# Shaping a minibinder against Pasteurella multocida PM0493

A surface that mixes acidic side chains with exposed aromatic rings asks two things of a binder. The rings need nonpolar cover, while nearby charges must either stay in water or find polar partners. The site studied here, on the UPF0275 protein PM0493 from Pasteurella multocida, poses this problem to a 94-residue minibinder. All structures and binding effects described below come from a prediction model, not from laboratory tests.

Target sequence: MKLVFSHVYDKSGNYIFPYCSPEESTIDYDSEEYVSRYITFHPNDVLEELYDESITNRFIGVDEIEALIDYENVKIGHWLYEEGCELEDYDPEETTYVVISRKELIYLLEKWDEFLAKPIIDPHYQEIIDTKEAYL

Starting binder: NNKQYRRLVIILLSYIFRKAKKKGKKNSEDLKILRKLIKQAEKGKLDVKKAKKDAKDIMDDLGFFDDDDDDFGFVNNGNFSKLLFDTLDYLEKQ

Predicted starting complex, target first:
Amino acid sequence: MKLVFSHVYDKSGNYIFPYCSPEESTIDYDSEEYVSRYITFHPNDVLEELYDESITNRFIGVDEIEALIDYENVKIGHWLYEEGCELEDYDPEETTYVVISRKELIYLLEKWDEFLAKPIIDPHYQEIIDTKEAYL
Amino acid sequence: NNKQYRRLVIILLSYIFRKAKKKGKKNSEDLKILRKLIKQAEKGKLDVKKAKKDAKDIMDDLGFFDDDDDDFGFVNNGNFSKLLFDTLDYLEKQ
Repeated sequence: MKLVFSHVYDKSGNYIFPYCSPEESTIDYDSEEYVSRYITFHPNDVLEELYDESITNRFIGVDEIEALIDYENVKIGHWLYEEGCELEDYDPEETTYVVISRKELIYLLEKWDEFLAKPIIDPHYQEIIDTKEAYL
Repeated sequence: NNKQYRRLVIILLSYIFRKAKKKGKKNSEDLKILRKLIKQAEKGKLDVKKAKKDAKDIMDDLGFFDDDDDDFGFVNNGNFSKLLFDTLDYLEKQ
């Protein structure tokens, strides 16, 4: 999948937040939407868990979008499983997720961390990241 | 286009969710409302008038509009708020 790294500014030119978004020309919009949202909120705080090969089934970086390590894959979405979740909030029919390889997610998070570390010289600067590069 | 504005609303609501969670409102009514709004926006079923009211009430509960408080991690809470409500206003007119 291809994702875009950028910065969001308001109409007056004030910086608001860094942003990972889908590249609109791809076919798999649902995967790109969930993965890009996860990347936006998790700069590098989950990489230690992803690097640890002994961790085969664990939630990482639980916010409004959730991620679950499942061996060599990561499920990203909603209502996957949340210990201590109140039953009235849990809706198994609303469980929605996409699957990305653990290796591709590591690559994306490493590239996101590198992007965030760059000084902002051009406010229109963008990077397009292809997850296929994780295997090169 | 409406998909880009909808995506922007989802991200802005997700930032409010993160802020509410960091303030120790885990499993609070505010978090439940935010999750519902985000899910509705994902499905293209967002009730924009209700979303504006709910977002304003939640942001007020969080102290988002209290004094020039920089603890929210944004450049300026007013700039964030204006972007959110301008985007919701655009979606309402569609």

At the outset, the binder's first helix lies across target Phe17, Tyr19 and Phe41, its second reaches target His78 and Glu94, and its fourth meets target Asn14 and Ile16. Each variant is compared with the parent sequence, meaning the best design so far. Changes are always in the binder, and target residues are labelled as such. Because changes come in threes, any explanation for a single position is an inference.

## The first two helices and the long loop

The first variant changes isoleucine 11 to valine, lysine 39 to arginine and aspartate 86 to glutamate. Ile11 rests on target Phe17, Tyr19 and Arg37, Lys39 meets target His78 and Glu94, and Asp86 has no steady partner. This variant is predicted to bind the target better and becomes the parent sequence. Val11 trades target Arg37 for Phe41, while Arg39 keeps the lysine's contacts and adds a hydrogen bond to target Tyr34. Arginine's broad, hydrogen-bonding tip and valine's wholly aromatic surroundings could both help.

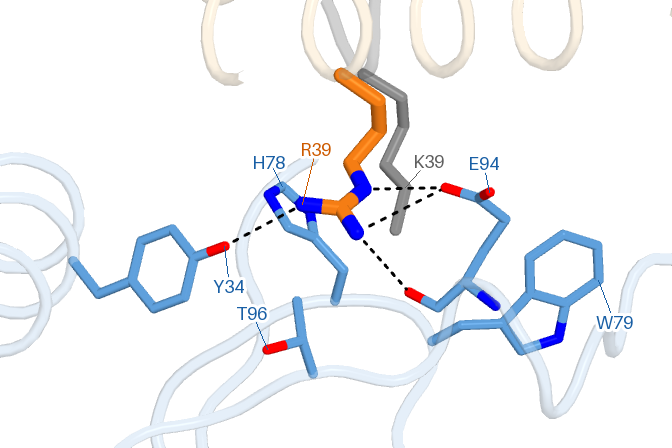
Lysine 39 to arginine near target Tyr34, His78 and Glu94, with the old side chain gray, the new one orange and target residues blue. Each close-up shows one of several predicted models, with close polar atoms joined by dashes; a bond that most other predictions lack is treated as absent in the text.

Next come arginine 18 to methionine, asparagine 27 to tyrosine and valine 48 to leucine. Arg18 lies on target Phe41, hydrogen-bonds to its backbone and pairs with target Asp63, while the other two make little or no contact. These changes have essentially no effect on predicted binding, so the parent sequence stays. Met18 still covers target Phe41, and binder Lys21 takes up the salt bridge to target Asp63, which may compensate.

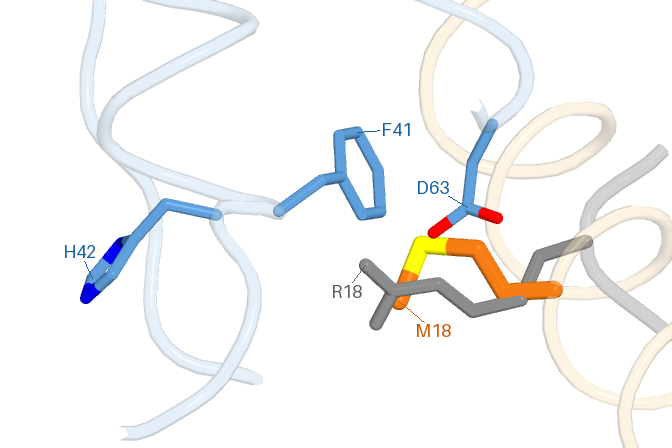
Arginine 18 to methionine beside target Phe41, His42 and Asp63.

Another variant changes leucine 8 to isoleucine, glycine 73 to methionine and lysine 82 to arginine. Only Leu8 has a steady partner, target Phe17. With these in place, predicted binding is stronger than for the parent sequence, and all three carry forward. Ile8 meets target Tyr19, Met73 reaches from the long loop onto target Phe17 and Phe41, and Arg82 pairs with target Asp10. Added cover for the rings and a new salt bridge are both plausible gains.

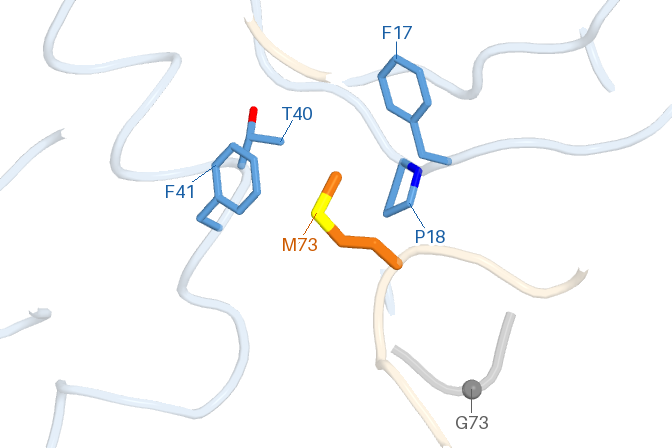
Glycine 73 to methionine near target Phe17, Thr40 and Phe41, with the old binder laid onto the new pose.

## Around target Glu33 and Glu94

Glutamine 4 to serine, arginine 39 to asparagine and valine 75 to phenylalanine follow. Gln4 grazes target Tyr19, Arg39 engages target His78 and Glu94, and Val75 touches target Tyr15. With this set in place, predicted binding falls. Phe75 moves to target Ile16, and Asn39 finds no steady partner, probably because it is too short and lacks the charge to hold the glutamate.

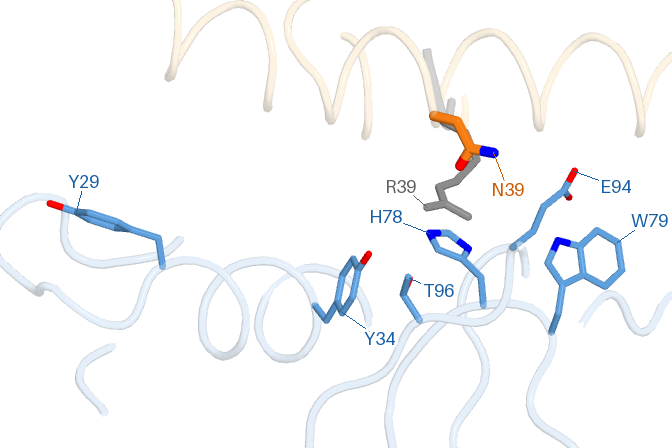
Arginine 39 to asparagine near target Tyr34, His78 and Glu94.

Arginine 7 contacts target Pro22 and pairs with target Glu33. Here it changes to lysine, along with arginine 39 to tyrosine and valine 75 to isoleucine. In the model, these changes to the binder weaken binding. Lys7 keeps its salt bridge and Ile75 finds target Phe17, but Tyr39 merely leans on target Glu94. The missing charge pair there is a likely cost.

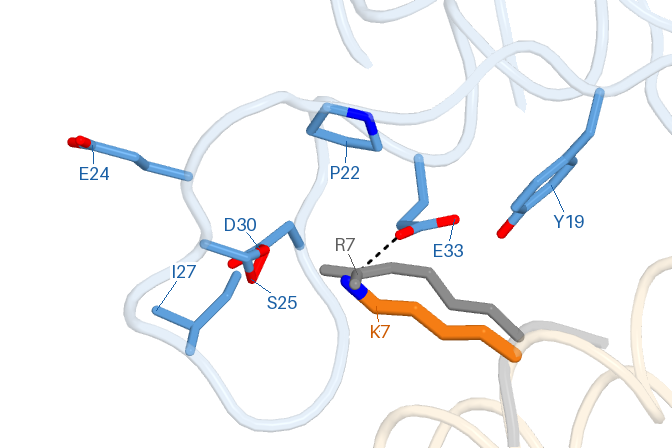
Arginine 7 to lysine near target Pro22, Asp30 and Glu33.

Arginine 7 to lysine returns, now with arginine 39 to lysine and glutamate 86 to lysine. Glu86 only brushes target Lys11. This variant is predicted to bind far worse. Lys7 again pairs with target Glu33, but Lys39 scarcely reaches target Glu94 and Lys86 has no partner. Lysine did make the Glu94 salt bridge in the starting design, so position 39 may not be the whole story. A positive charge near target Lys11 could add to the loss.

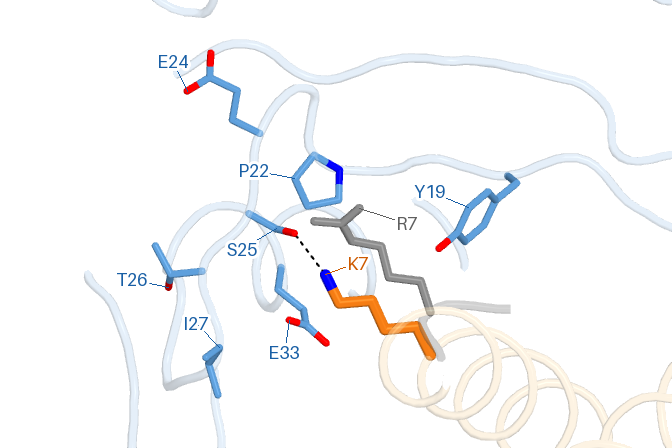
Arginine 7 to lysine near target Pro22, Ser25 and Glu33.

The next changes are arginine 18 to lysine, arginine 39 to phenylalanine and glutamate 42 to arginine. Glu42 pairs with target Arg37 and hydrogen-bonds to target Tyr34 and His78. The combination greatly weakens predicted binding. Lys18 keeps target Asp63 but leaves target Phe41, and Phe39 offers packing without polar bonds. Arg42 pairs with target Asp30 and Glu33, yet sits beside target Arg37, where attraction presumably turns to repulsion.

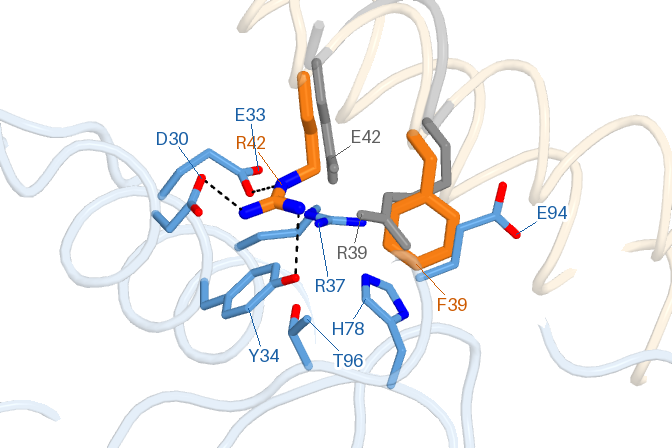
Glutamate 42 to arginine and arginine 39 to phenylalanine near target Glu33, Arg37, His78 and Glu94.

Lysine 3 to tyrosine comes with arginine 39 to glutamine and phenylalanine 74 to valine. Lys3 touches target Ser25, and Phe74 covers target Ile16 and Phe17. With these in place, modelled binding is much weaker than for the parent sequence. Tyr3 adds target Ile27, but Gln39 and Val74 only skim their former partners. Loosening a polar anchor and a nonpolar patch together probably outweighs that addition.

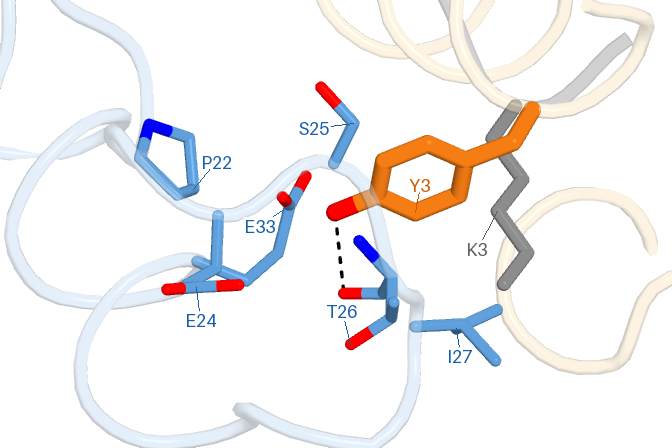
Lysine 3 to tyrosine near target Ser25, Thr26 and Ile27.

## The amino terminus and the fourth helix

Now asparagine 1 changes to serine, arginine 7 to glycine and tyrosine 90 to aspartate. Arg7 has its salt bridge to target Glu33, while the other two lack steady contacts. With this trio in place, predicted binding rises, giving a new parent sequence. Ser1 hydrogen-bonds to target Glu24, Asp90 pairs with target Lys11, and binder Arg6 gains target Asp30. Gly7 hardly touches the target, so the old salt bridge appears dispensable when these others form.

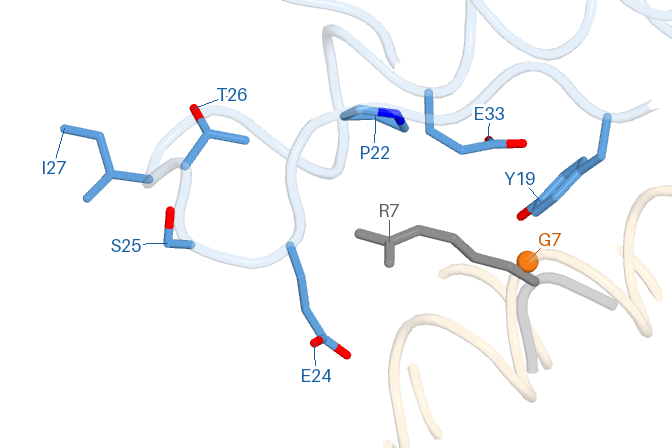
Arginine 7 to glycine near target Tyr19, Pro22 and Glu33.

Glutamine 4 to arginine, methionine 73 to lysine and leucine 91 to tyrosine are tried next. Gln4 brushes target Tyr19 and Glu24, Met73 lies against target Phe17, Thr40 and Phe41, and Leu91 has no partner. These changes are computed to weaken binding. Arg4 gains target Ser6 and rests on target Tyr19, but Lys73 leaves the target and Tyr91 adds no contact. A charged tip probably suits the aromatic patch poorly.

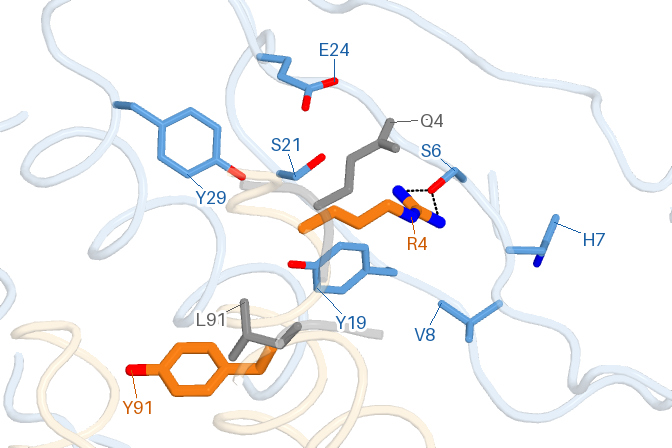
Glutamine 4 to arginine and leucine 91 to tyrosine, with target Ser6, Tyr19 and Glu24.

The following variant changes arginine 6 to glutamate, phenylalanine 80 to leucine and leucine 83 to phenylalanine. Arg6 pairs with target Asp30, Phe80 grazes target Ile16, and Leu83 contacts target Asp10, Ile16 and Phe17. The variant is predicted to bind worse. Phe83 extends to target Val8, but binder Ile8 loses that contact, and neither Glu6 nor Leu80 holds the target. Reversing a charge beside an aspartate is a likely penalty.

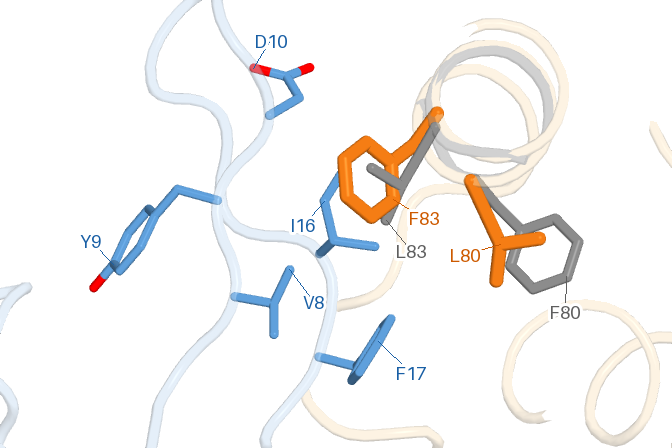
Leucine 83 to phenylalanine and phenylalanine 80 to leucine near target Val8, Ile16 and Phe17.

## Along the first helix

Arginine 6 to lysine, isoleucine 8 to serine and arginine 18 to lysine alter one helix. The arginines pair with target Asp30 and Asp63 respectively, and Ile8 nestles among target Val8, Phe17 and Tyr19. The changes sharply weaken predicted binding. Lys18 hydrogen-bonds to the backbone of target Phe41 and His42, but both salt bridges go. Ser8 makes no steady contact, presumably being too small and polar for its surroundings.

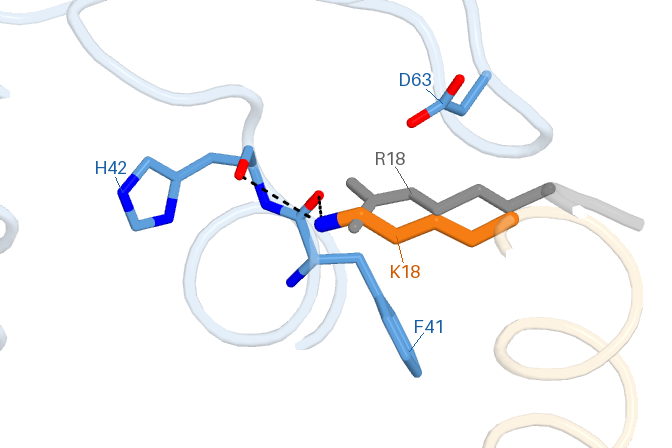
Arginine 18 to lysine beside target Phe41, His42 and Asp63.

Arginine 18 to phenylalanine is combined with lysine 43 to alanine and glutamate 86 to aspartate. Lys43 has no steady partner now, and Glu86 rests against target Lys11. With these in place, predicted binding is weaker than for the parent sequence. The shorter Asp86 only grazes the lysine, and Phe18 loses the target altogether. A rigid ring may be unable to lie where flexible arginine and methionine do.

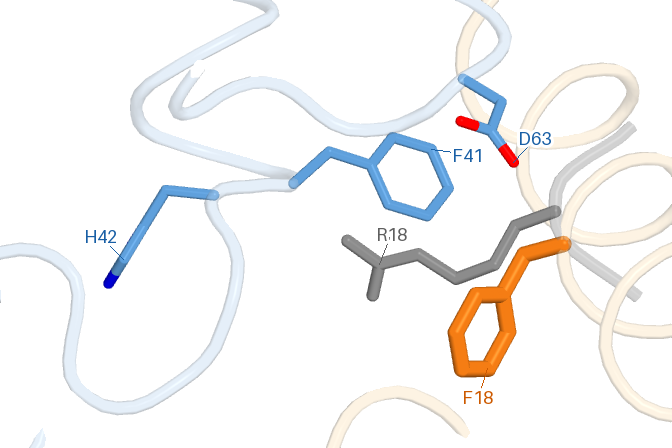
Arginine 18 to phenylalanine beside target Phe41, His42 and Asp63.

Next are glycine 7 to isoleucine, arginine 18 to lysine and lysine 43 to phenylalanine. Gly7 just brushes target Tyr19, while Arg18 spans target Phe41 and Asp63. With this set in place, modelled binding falls steeply. Ile7 settles on target Tyr19, Lys18 keeps the aspartate but loses the ring, and Phe43 has no partner. The binder shifts, and its Ser1, Lys3 and Arg6 lose their contacts, perhaps because position 7 has become bulkier.

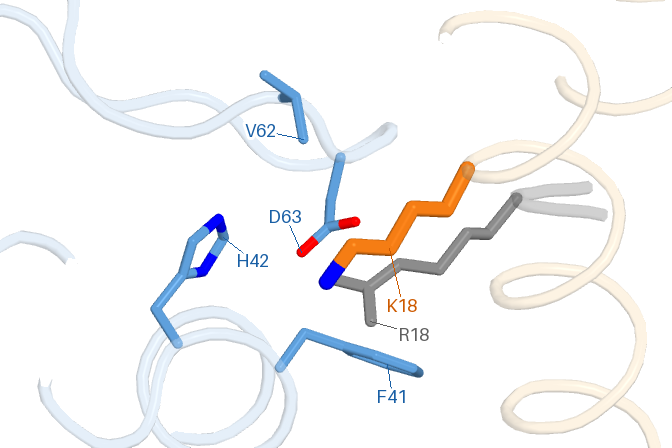
Glycine 7 to isoleucine's companion change, arginine 18 to lysine, beside target Phe41, Val62 and Asp63.

Isoleucine 10 to valine, phenylalanine 17 to glycine and phenylalanine 74 to valine all shrink side chains. Ile10 touches target Arg37, binder Phe17 lies over target Asp63 and Glu64, and Phe74 covers target Ile16 and Phe17. These changes are predicted to weaken binding greatly. Val10 keeps its contact, but Gly17 and Val74 have none. Binder Lys21 and Arg35 form salt bridges to target Glu64, which apparently cannot make up for the two rings.

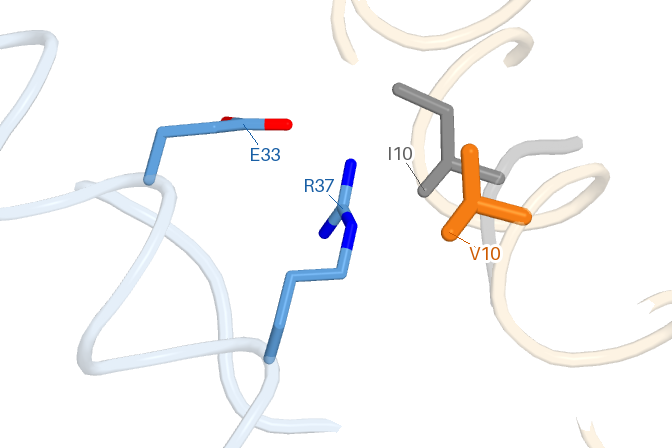
Isoleucine 10 to valine near target Glu33 and Arg37.

## The flanks of the aromatic patch

Glutamine 4 to tyrosine, phenylalanine 17 to lysine and asparagine 79 to methionine come next. Gln4 skims target Tyr19, binder Phe17 covers target Asp63 and Glu64, and Asn79 touches target Asn14. This variant is predicted to bind worse. Tyr4 rests on target Tyr19 and Met79 adds target Ile16, but Lys17 forms no salt bridge despite its acidic neighbors. Binder Ser14 also loses its hydrogen bond to target Glu64, suggesting that the ring helps seat this stretch of helix.

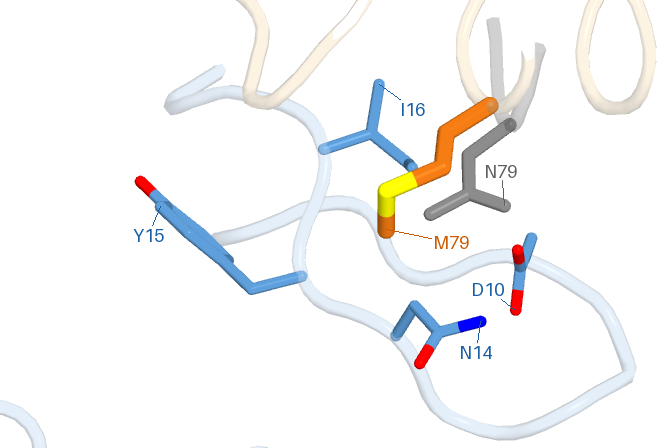
Asparagine 79 to methionine near target Asn14, Tyr15 and Ile16.

Glutamate 42 to arginine returns with asparagine 79 to serine and arginine 82 to proline. Glu42 pairs with target Arg37, Asn79 touches target Asn14, and Arg82 pairs with target Asp10. The changes severely weaken predicted binding. Arg42 again gains target Asp30 and Glu33 while facing the like charge of target Arg37. Ser79 hydrogen-bonds to target Asp10, but Pro82 gives up the salt bridge and may distort the fourth helix.

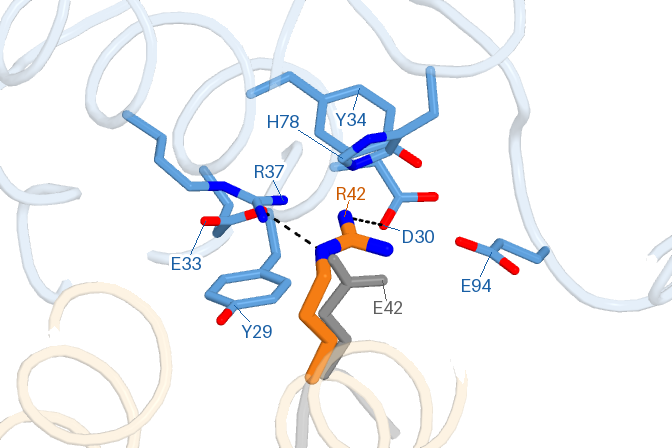
Glutamate 42 to arginine among target Asp30, Glu33, Tyr34 and Arg37.

Lysine 3 to valine accompanies methionine 73 to leucine and arginine 82 to histidine. Lys3 touches target Tyr29, Met73 covers target Phe17 and Phe41, and Arg82 holds target Asp10. With these in place, predicted binding is weaker than for the parent sequence. Val3 keeps its partner, but Leu73 and His82 lose theirs. Branched leucine may lack methionine's reach, and histidine is shorter than arginine and mostly uncharged.

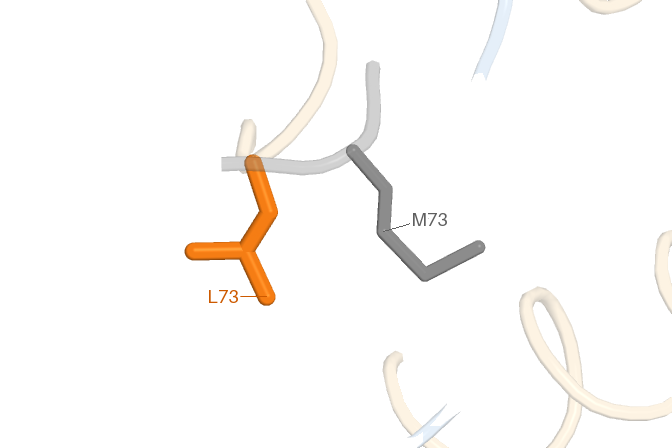
Methionine 73 to leucine, with the old binder laid onto the new pose and no target residue close enough to be drawn.

## What this target wants

The best design is the parent sequence that acquired Ser1, Gly7 and Asp90, on top of the earlier Val11, Arg39, Glu86, Ile8, Met73 and Arg82. It is predicted to bind far better than the starting design, and its modelled interface is a confident one.

Final binder: SNKQYRGIVIVLLSYIFRKAKKKGKKNSEDLKILRKLIRQAEKGKLDVKKAKKDAKDIMDDLGFFDDDDDDFMFVNNGNFSRLLFETLDDLEKQ

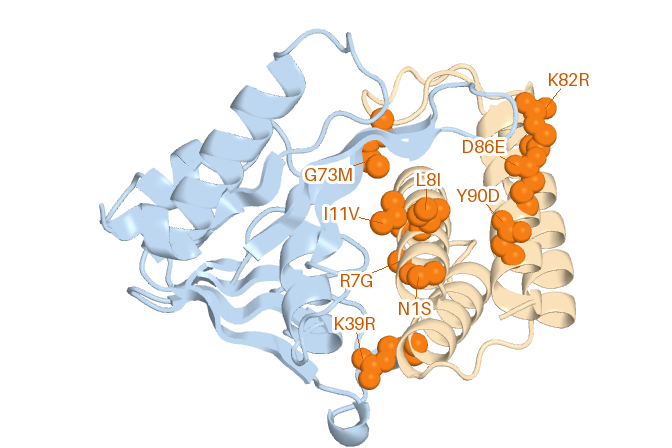
The final complex, with the target pale blue, the binder pale orange and side chains that differ from the start as orange spheres.

The predictions favor close nonpolar cover for target Ile16, Phe17, Tyr19 and Phe41. Binder Ile8, Val11, Leu12, Tyr15 and Leu83 supply it, together with a long, flexible methionine at 73 and an aromatic ring at 74. Another ring, at binder position 17, is favored over target Asp63 and Glu64.

Around this core, they favor charges matched to individual partners. Binder arginines at 6, 39 and 82 reach target Asp30, Glu94 and Asp10, while Glu42 and Asp90 answer target Arg37 and Lys11. Binder position 18 suits arginine, which spans target Phe41 and Asp63, although methionine is tolerated in one combination.

Although no change is tested alone, the predictions argue against shrinking the core side chains or making them polar, replacing Arg39, putting proline in the fourth helix, and assuming that lysine can stand in for arginine. They also disfavor a positive charge at binder position 42, where the target's many acidic residues surround an arginine of its own.